# Fitting a minibinder to a staphylococcal fibrinogen-binding protein

How does a small protein grip a surface covered largely in charged and polar groups, which water already solvates well? This site on the fibrinogen-binding protein of Staphylococcus aureus mixes lysines, amides and acids with a few hydrophobic side chains, and a helical minibinder of 76 residues has to accommodate them together. All structures and binding outcomes here are computed predictions, not laboratory measurements.

Target sequence: SEGYGPREKKPVSINHNIVEYNDGTFKYQSRPKFNSTPKYIKFKHDYNILEFNDGTFEYGARPQFNKPAAKTDATIKKEQKLIQAQNLVREFEKTHTVSAHRKAQKAVNLVSFEYKVKKMVLQERIDNVLKQGLVK

Starting binder: GLEEVLTPEQIREVEELYEELMRRLSWELRRTFMREFDELLRNYVRNTLRYGESTPDEDAEILKEMLKDIYEVLTR

Predicted complex (target, then binder):
């Protein structure tokens, strides 16, 4: 950015043992350590995704602690599609067939944008099997 | 591009949905919507279309669902 003065590097955790900083760099550790302060909004992502200092996320709503949100029918169906994608990717990893690839890829394509990070991980798993080659 | 796999009518359907959703979005959210759909489209081409395992009808439907999904998440 323009101007000067030091840019403060602040941790953002989005996966278990990976700490991502706001400048895009990563650090591996067994558990991110944050300040001992109470939970607060640490970072606002481009899509109105709120990330808290304990690594939890929320879509532009008020922070919620220790209370799960009530699930709607639409949310349940989105979760079912995610679970199906996870199962089909696992089957593709076991079989390496063209048919299993087609099923896994179609299922991952249907995973909601709400689960973007998990969708990307599932796609990486598909890509890893593809690098090893397929059987018919 | 999409013109290599979708019919002109299917392209028009996807584009019409895209433009309709853009019109409904606040000015602030339009930029994010454009960026996210562009990324999803590039990934879809890379991950699905190049393998020839889908039909044009399937491709058109999934792209329209992706558009609706992004819109819904952004406007929630």
């Amino acid at each position: 950015s323009e101007g000067y003065g030091p840019r403060e590097k602040k941790p953002v955790s989005i996966n278990h043992n990976i700490v991502e900083y706001n400048d895009g760099t990563f650090k591996y550790q067994s558990r991110p350590k944050f300040n001992s302060t109470p939970k607060y909004i640490k970072f606002k992502h481009d899509y109105n995704i709120l990330e808290f200092n304990d690594g939890t996320f929320e879509y532009g709503a008020r922070p919620q602690f220790n209370k799960p949100a009530a699930k709607t029918d639409a949310t349940i169906k989105k979760e079912q599609k995610l679970i199906q994608a996870q199962n089909l990717v696992r089957e593709f990893e076991k079989t390496h067939t063209v048919s299993a690839h087609r099923k896994a890829q179609k299922a991952v394509n249907l995973v909601s944008f709400e689960y973007k990070v998990k969708k990307m991980v599932l796609q990486e798993r598909i890509d890893n099997v593809l690098k090893q080659g397929l059987v018919k | 591009g999409l013109e290599e796999v979708l019919t002109p009518e299917q392209i028009r359907e996807v584009e019409e949905l895209y433009e309709e959703l853009m019109r409904r979005l606040s000015w602030e959210l339009r930029r994010t919507f454009m960026r996210e759909f562009d990324e999803l489209l590039r990934n879809y081409v890379r991950n699905t279309l190049r393998y020839g395992e889908s039909t044009p009808d399937e491709d058109a439907e999934i792209l329209k669902e992706m558009l609706k999904d992004i819109y819904e998440v952004l406007t929630r």

Each candidate is made from the working design, meaning the best so far, and compared with it.

## The binder's loop and first helix

Binder Glu53, in the loop between helices 2 and 3, rests against target Arg102 and forms a backbone hydrogen bond with it. How does predicted affinity change with Glu53→Gly?

Predicted affinity rises, and Gly53 enters the working design. The binder shifts, with glycine only grazing target Arg102 and Lys106. Its backbone freedom may let the loop turn with less strain.

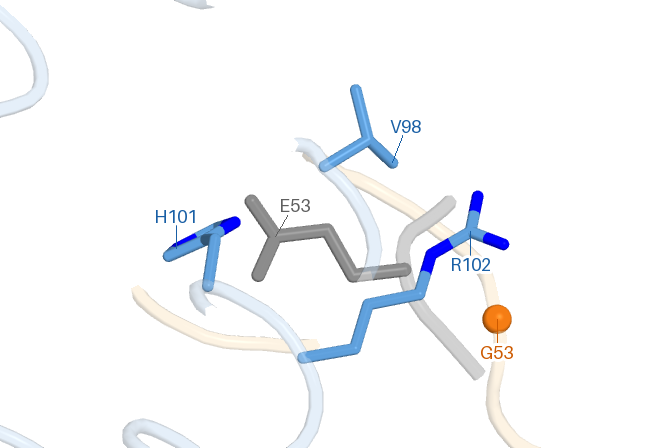
Glu53→Gly, with the old side chain in gray, the new residue in orange, and target Val98, His101 and Arg102 in blue. The close-ups each come from a single predicted structure, whose polar contacts are dashed; a bond that most other predictions lack is treated as absent in the text.

Binder Pro8, in helix 1, has no lasting contact with the target. Should someone ordering the Pro8→Glu variant expect better or worse binding?

Neither; predicted binding is about the same, so Pro8 stays. The pose shifts, bringing binder Leu2 and Glu15 to target Tyr28, but Glu8 also finds no steady partner, which probably explains the indifference.

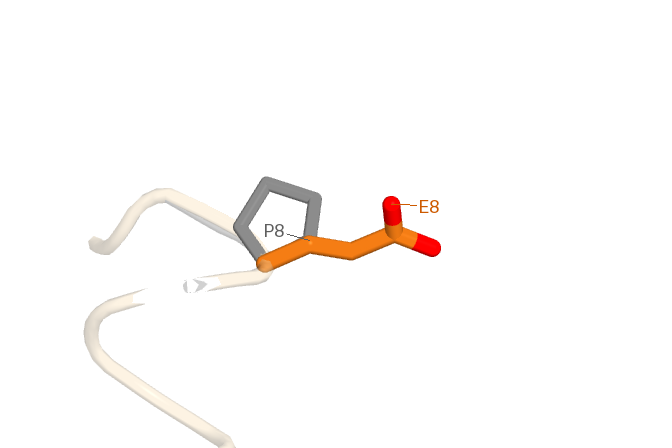
Pro8→Glu, with the old binder overlaid on the new pose and no target residue near enough to draw.

## The central face of helices 2 and 3

Binder Tyr44, in helix 2, lies against target Asn109. Is Tyr44→Asn predicted to strengthen or weaken binding?

It is predicted to weaken it greatly. Asn44 hydrogen-bonds to Asn109, but the binder shifts and its Thr48 loses a hydrogen bond to that same residue. A small amide apparently cannot replace the ring's broad packing surface.

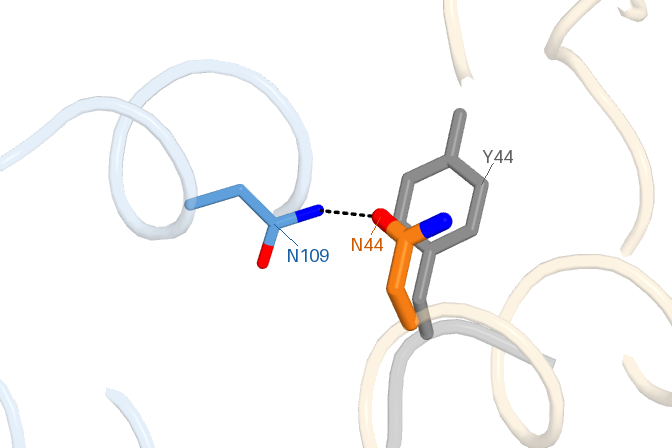
Tyr44→Asn beside target Asn109.

Binder Ile70, in helix 3, presses on Phe113 in a target loop. What happens to predicted affinity with Ile70→Ala?

Predicted affinity falls steeply, and the binder can no longer be placed reliably. Alanine's lone methyl group probably leaves too much of the aromatic ring uncovered.

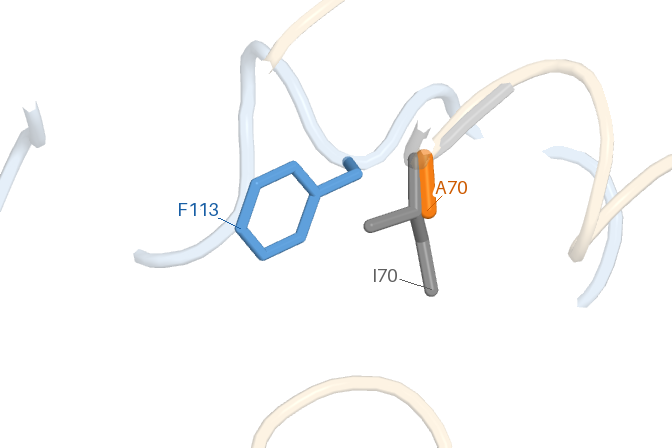
Ile70→Ala near target Phe113, with the old binder overlaid on the new pose.

Binder Asn47, in helix 2, touches and hydrogen-bonds to target Gln123. Would an Asn47→Gln candidate be expected to bind better or worse than the working design?

Worse; predicted binding drops. Gln47 leans on target Gln105 instead, and the shifted pose loses the hydrogen bond from binder Thr48 to target Asn109. The extra methylene may carry the amide past its former partner.

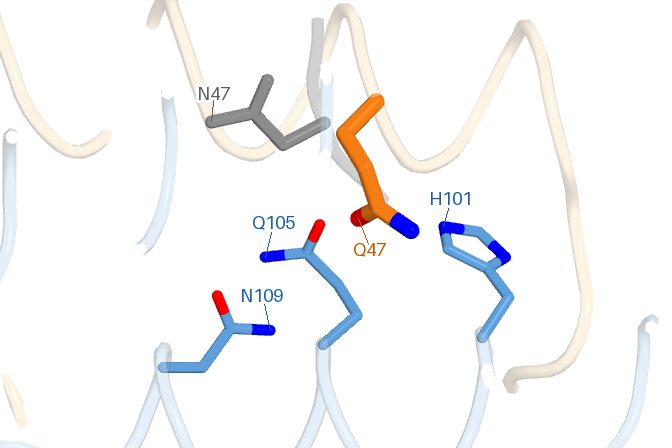
Asn47→Gln among target His101, Gln105 and Asn109, with the old binder superimposed.

Binder Ile62, in helix 3, sits against target Asn109 and Leu110. Is Ile62→Ser predicted to tighten or loosen binding?

It is predicted to loosen it. Serine keeps no steady target contact, and the binder moves. New contacts elsewhere, including binder Trp27 on target Phe34, seem not to compensate for the lost hydrophobic packing.

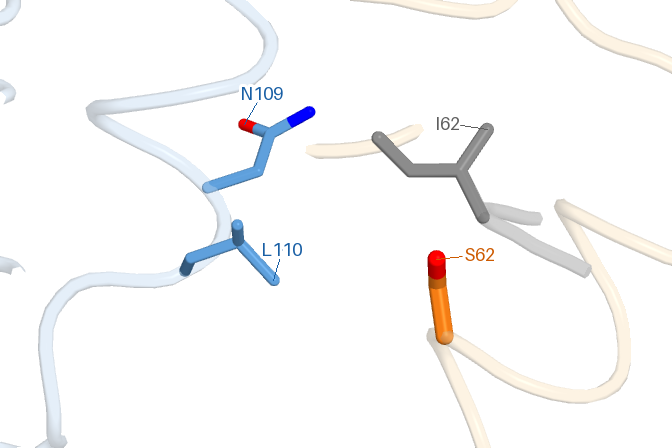
Ile62→Ser beside target Asn109 and Leu110.

Binder Asn47 still holds target Gln123 through packing and a hydrogen bond. How does predicted affinity respond to Asn47→Thr?

Predicted affinity rises, and Thr47 joins Gly53 in the working design. In a different pose, threonine nestles against target Gln105 and Gln123 without that hydrogen bond. Its compact shape may fit between the two glutamines better than the longer Gln47 does.

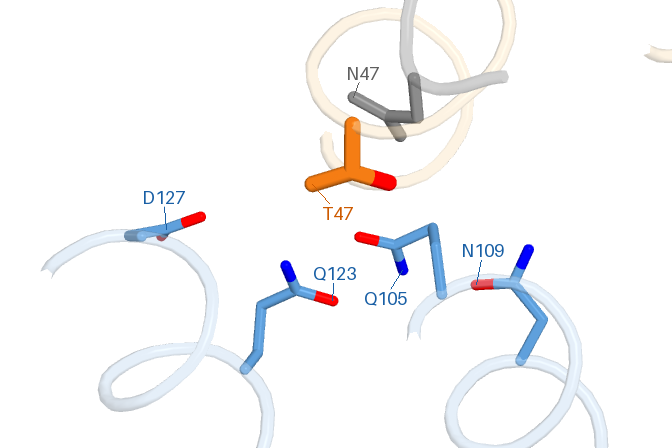
Asn47→Thr among target Gln105, Asn109, Gln123 and Asp127.

## Helix 2 and the turn beyond it

In binder helix 2, Thr32 has no steady target partner, Thr47 touches target Gln105 and Gln123, and Tyr51 meets target His101. If you order Thr32→Arg, Thr47→Asn and Tyr51→Val together, should you expect better or worse binding?

Slightly better, by prediction, so the working design now carries Arg32, Val51 and Gly53, with Asn47 restored. The pose changes again. Val51 fits against target His101, Arg102 and Gln105, Asn47 touches Gln105 and hydrogen-bonds to Gln123, and Arg32 has no stable contact. Valine's snug fit may help, but this comparison cannot separate the three mutations.

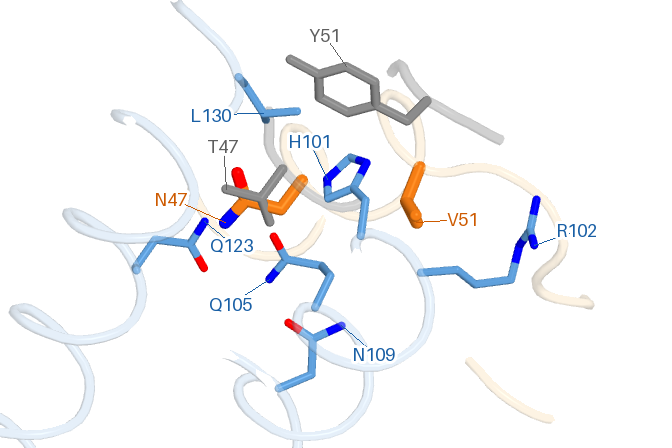
Tyr51→Val and Thr47→Asn among target His101, Arg102, Gln105 and Gln123.

Gly53, in the binder's loop, now just brushes target Lys106. Is Gly53→Pro predicted to strengthen or weaken binding?

It is predicted to weaken it sharply. Pro53 regains the backbone hydrogen bond to target Arg102, while binder Val51 loses target His101. Glutamate and proline both make that bond and both trail glycine, suggesting that backbone freedom matters more here.

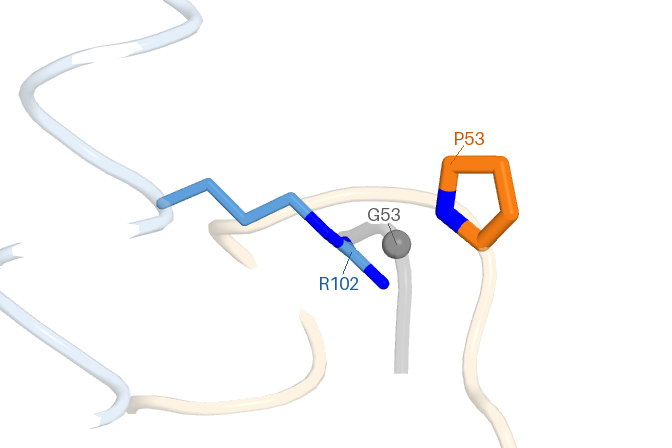
Gly53→Pro near target Arg102, with the old binder overlaid on the new pose.

Binder Asn47 now lies against target Gln105 and hydrogen-bonds to Gln123. What change in predicted affinity follows Asn47→Leu?

Predicted affinity plunges, and no dependable pose emerges. Leucine resembles asparagine in shape but is bulkier and nonpolar. Taken with the threonine and glutamine results, this suggests a position suited to side chains that are both short and polar.

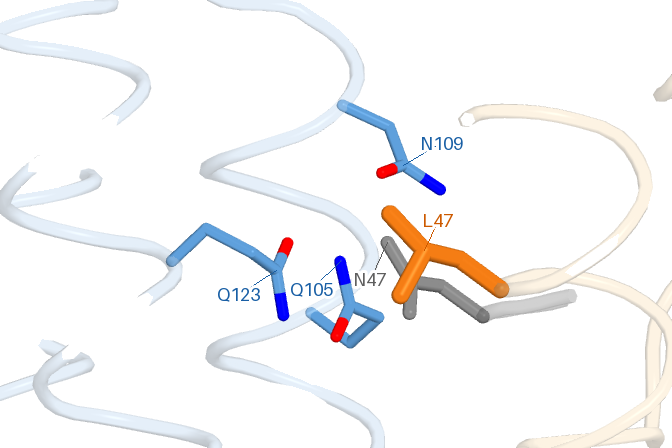
Asn47→Leu among target Gln105, Asn109 and Gln123.

## The target's phenylalanine loop and neighboring helices

Binder Tyr44 touches target Asn109, and binder Val51 meets target His101, Arg102 and Gln105. Asp69, in binder helix 3, forms a salt bridge with target Lys78 and hydrogen bonds to Ser112 and the Phe113 backbone. Would a candidate with Tyr44→Phe, Val51→Ile and Asp69→Ile be expected to bind better or worse?

Far worse; predicted binding drops and the binder's placement becomes uncertain. Isoleucine cannot supply aspartate's polar network, a plausible cause, although either accompanying mutation could contribute.

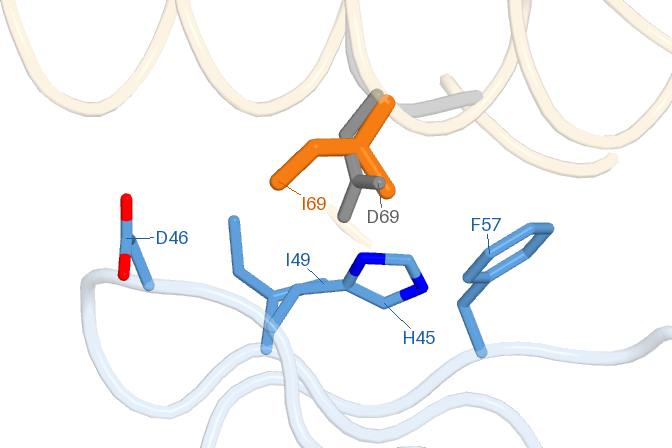
Asp69→Ile with target His45, Asp46, Ile49 and Phe57, the old binder overlaid on the new pose.

Along binder helix 2, Glu36 touches target Phe113 and pairs with Lys116, Leu40 skims target Phe113 and Lys119, and Arg50 pairs with target Asp127 while resting on Leu130. Are Glu36→Trp, Leu40→Met and Arg50→Tyr together predicted to strengthen or weaken binding?

They are predicted to weaken it severely, leaving no trustworthy pose. Trading two charged residues for bulky aromatics probably sacrifices charge complementarity, though no single mutation can be blamed.

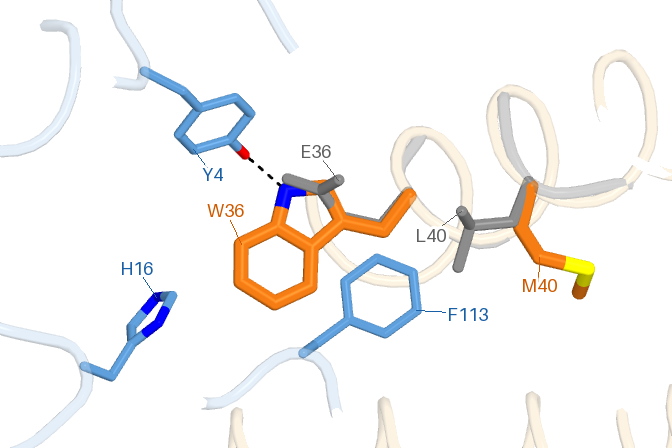
Glu36→Trp and Leu40→Met with target Tyr4, His16 and Phe113, the old binder superimposed.

Binder Val73, near the end of helix 3, contacts target Phe113 and Glu114. How does Val73→Leu affect predicted affinity?

Predicted affinity falls a long way. Leucine reaches the same partners, but the pose shifts and binder Asp69 loses its hold on target Lys78 and Ser112. The longer side chain may lever the helix away from these polar contacts, so even a conservative mutation can be costly.

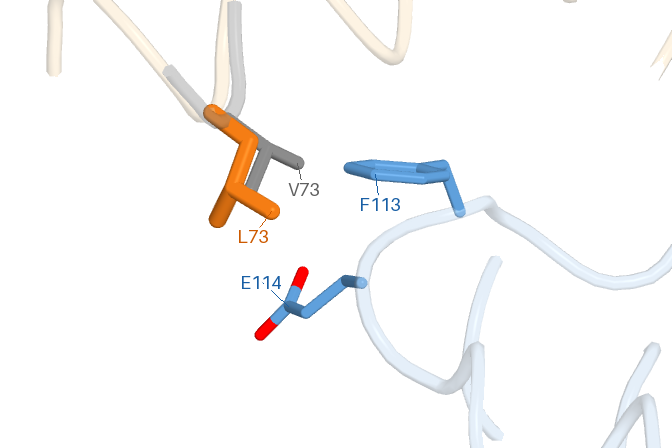
Val73→Leu beside target Phe113 and Glu114.

In binder helix 2, Glu39 forms a salt bridge with target Lys116 and Thr48 grazes target Asn109, while binder Asp69 engages target Lys78, Ser112 and Phe113. Should someone ordering Glu39→Tyr, Thr48→Asn and Asp69→Tyr together expect better or worse binding?

Much worse; predicted binding drops, with no reliable arrangement of the complex. Removing two acids that face lysines is a likely reason, but the individual effects remain unresolved.

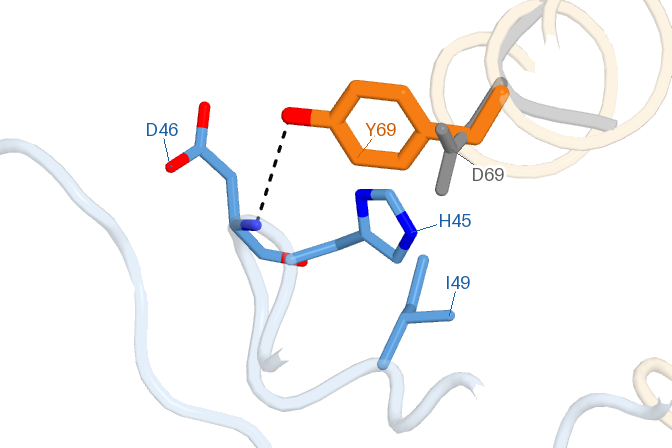
Asp69→Tyr with target His45, Asp46 and Ile49, the old binder overlaid on the new pose.

## The helices flanking the binder's loop

Binder Asp38, in helix 2, has no steady target contact. Binder Val51 meets target His101, Arg102 and Gln105, and binder Ile62 rests on target Leu110. Is combining Asp38→Asn, Val51→Tyr and Ile62→Glu predicted to strengthen or weaken binding?

It is predicted to weaken it greatly, and the pose is too uncertain to interpret. A charge placed against leucine could be unfavorable, as could the large ring at position 51.

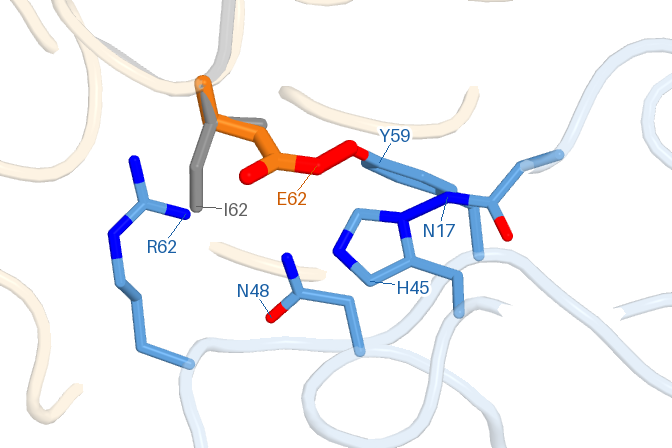
Ile62→Glu with target Asn17, His45, Asn48, Tyr59 and Arg62, the old binder superimposed.

Binder Tyr44 lies on target Asn109, binder Arg50 engages target Asp127 and Leu130, and Gly52 in the binder's loop brushes target Arg102. What happens to predicted affinity with Tyr44→Gln, Arg50→Val and Gly52→Asp?

Predicted affinity falls heavily, and no convincing pose remains. The candidate gives up an aromatic ring, a salt-bridging charge and a flexible loop residue at once, and any of them might matter.

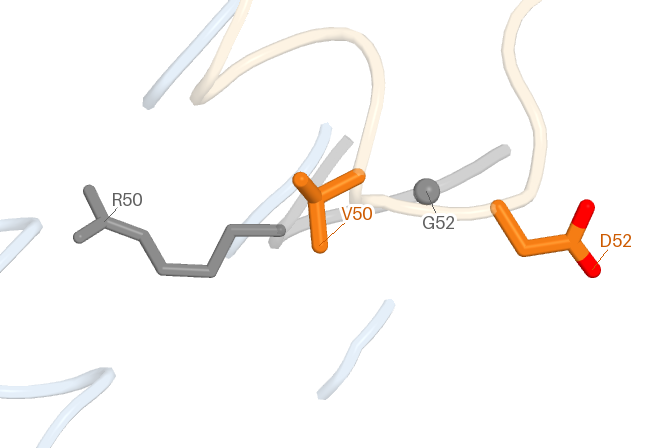
Arg50→Val and Gly52→Asp, with the old binder overlaid and no target residue near enough to draw.

Binder Val51 sits among target His101, Arg102 and Gln105. Is Val51→Tyr alone expected to bind better or worse than the working design?

Worse; predicted binding drops. Tyrosine contacts target His101 and Leu130, and in the shifted pose binder Arg50 loses both Leu130 and its salt bridge to target Asp127. The ring may crowd out its neighbor. This single mutation supports a role for valine in the earlier three-mutation gain.

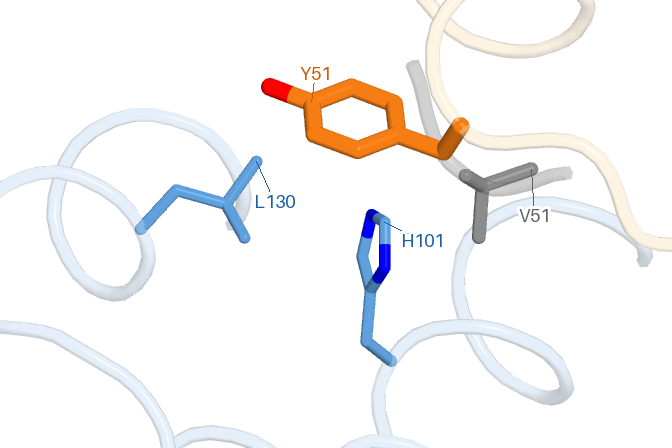
Val51→Tyr near target His101 and Leu130, with the old binder overlaid on the new pose.

Binder Ile62 makes a hydrophobic contact with target Leu110. Is Ile62→Asn predicted to strengthen or weaken binding?

It is predicted to weaken it slightly, so Ile62 stays. The binder shifts, and asparagine only skims Leu110. Like serine, it is presumably a poorer partner for leucine than a hydrocarbon side chain is.

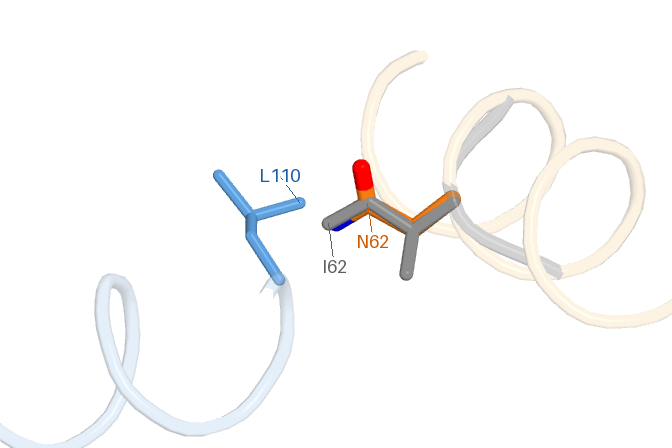
Ile62→Asn near target Leu110, with the old binder superimposed.

## The whole interface

The best design overall differs from the start by Thr32→Arg, Tyr51→Val and Glu53→Gly. It is predicted to bind far better than the starting binder, and its interface is modelled with confidence.

Final binder: GLEEVLTPEQIREVEELYEELMRRLSWELRRRFMREFDELLRNYVRNTLRVGGSTPDEDAEILKEMLKDIYEVLTR

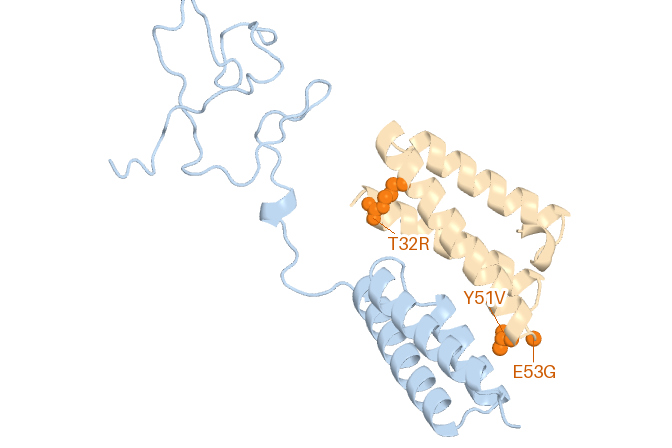
The final complex, with the target in pale blue, the binder in pale orange and the side chains that differ from the start as orange spheres.

The predictions favor closely sized packing groups on the binder: Ile70 and Val73 against target Phe113, Ile62 against target Leu110, Tyr44 across target Asn109, and a compact Val51 beside target His101, Arg102 and Gln105. They also favor a short polar residue, threonine or asparagine, at binder position 47 and glycine at 53.

Around these, the favored design matches the target's charges. Binder Glu36 and Glu39 face target Lys116, binder Arg50 faces target Asp127, and binder Asp69 links target Lys78 with the Ser112 loop. These charges look worth keeping, although each is mutated only alongside other residues.

The predictions argue against shrinking binder positions 44 or 70, enlarging 51 or 73, making 62 polar, putting a long or purely hydrophobic side chain at 47, and stiffening the loop with proline. On this surface, a new hydrogen bond need not repay the loss of a good fit.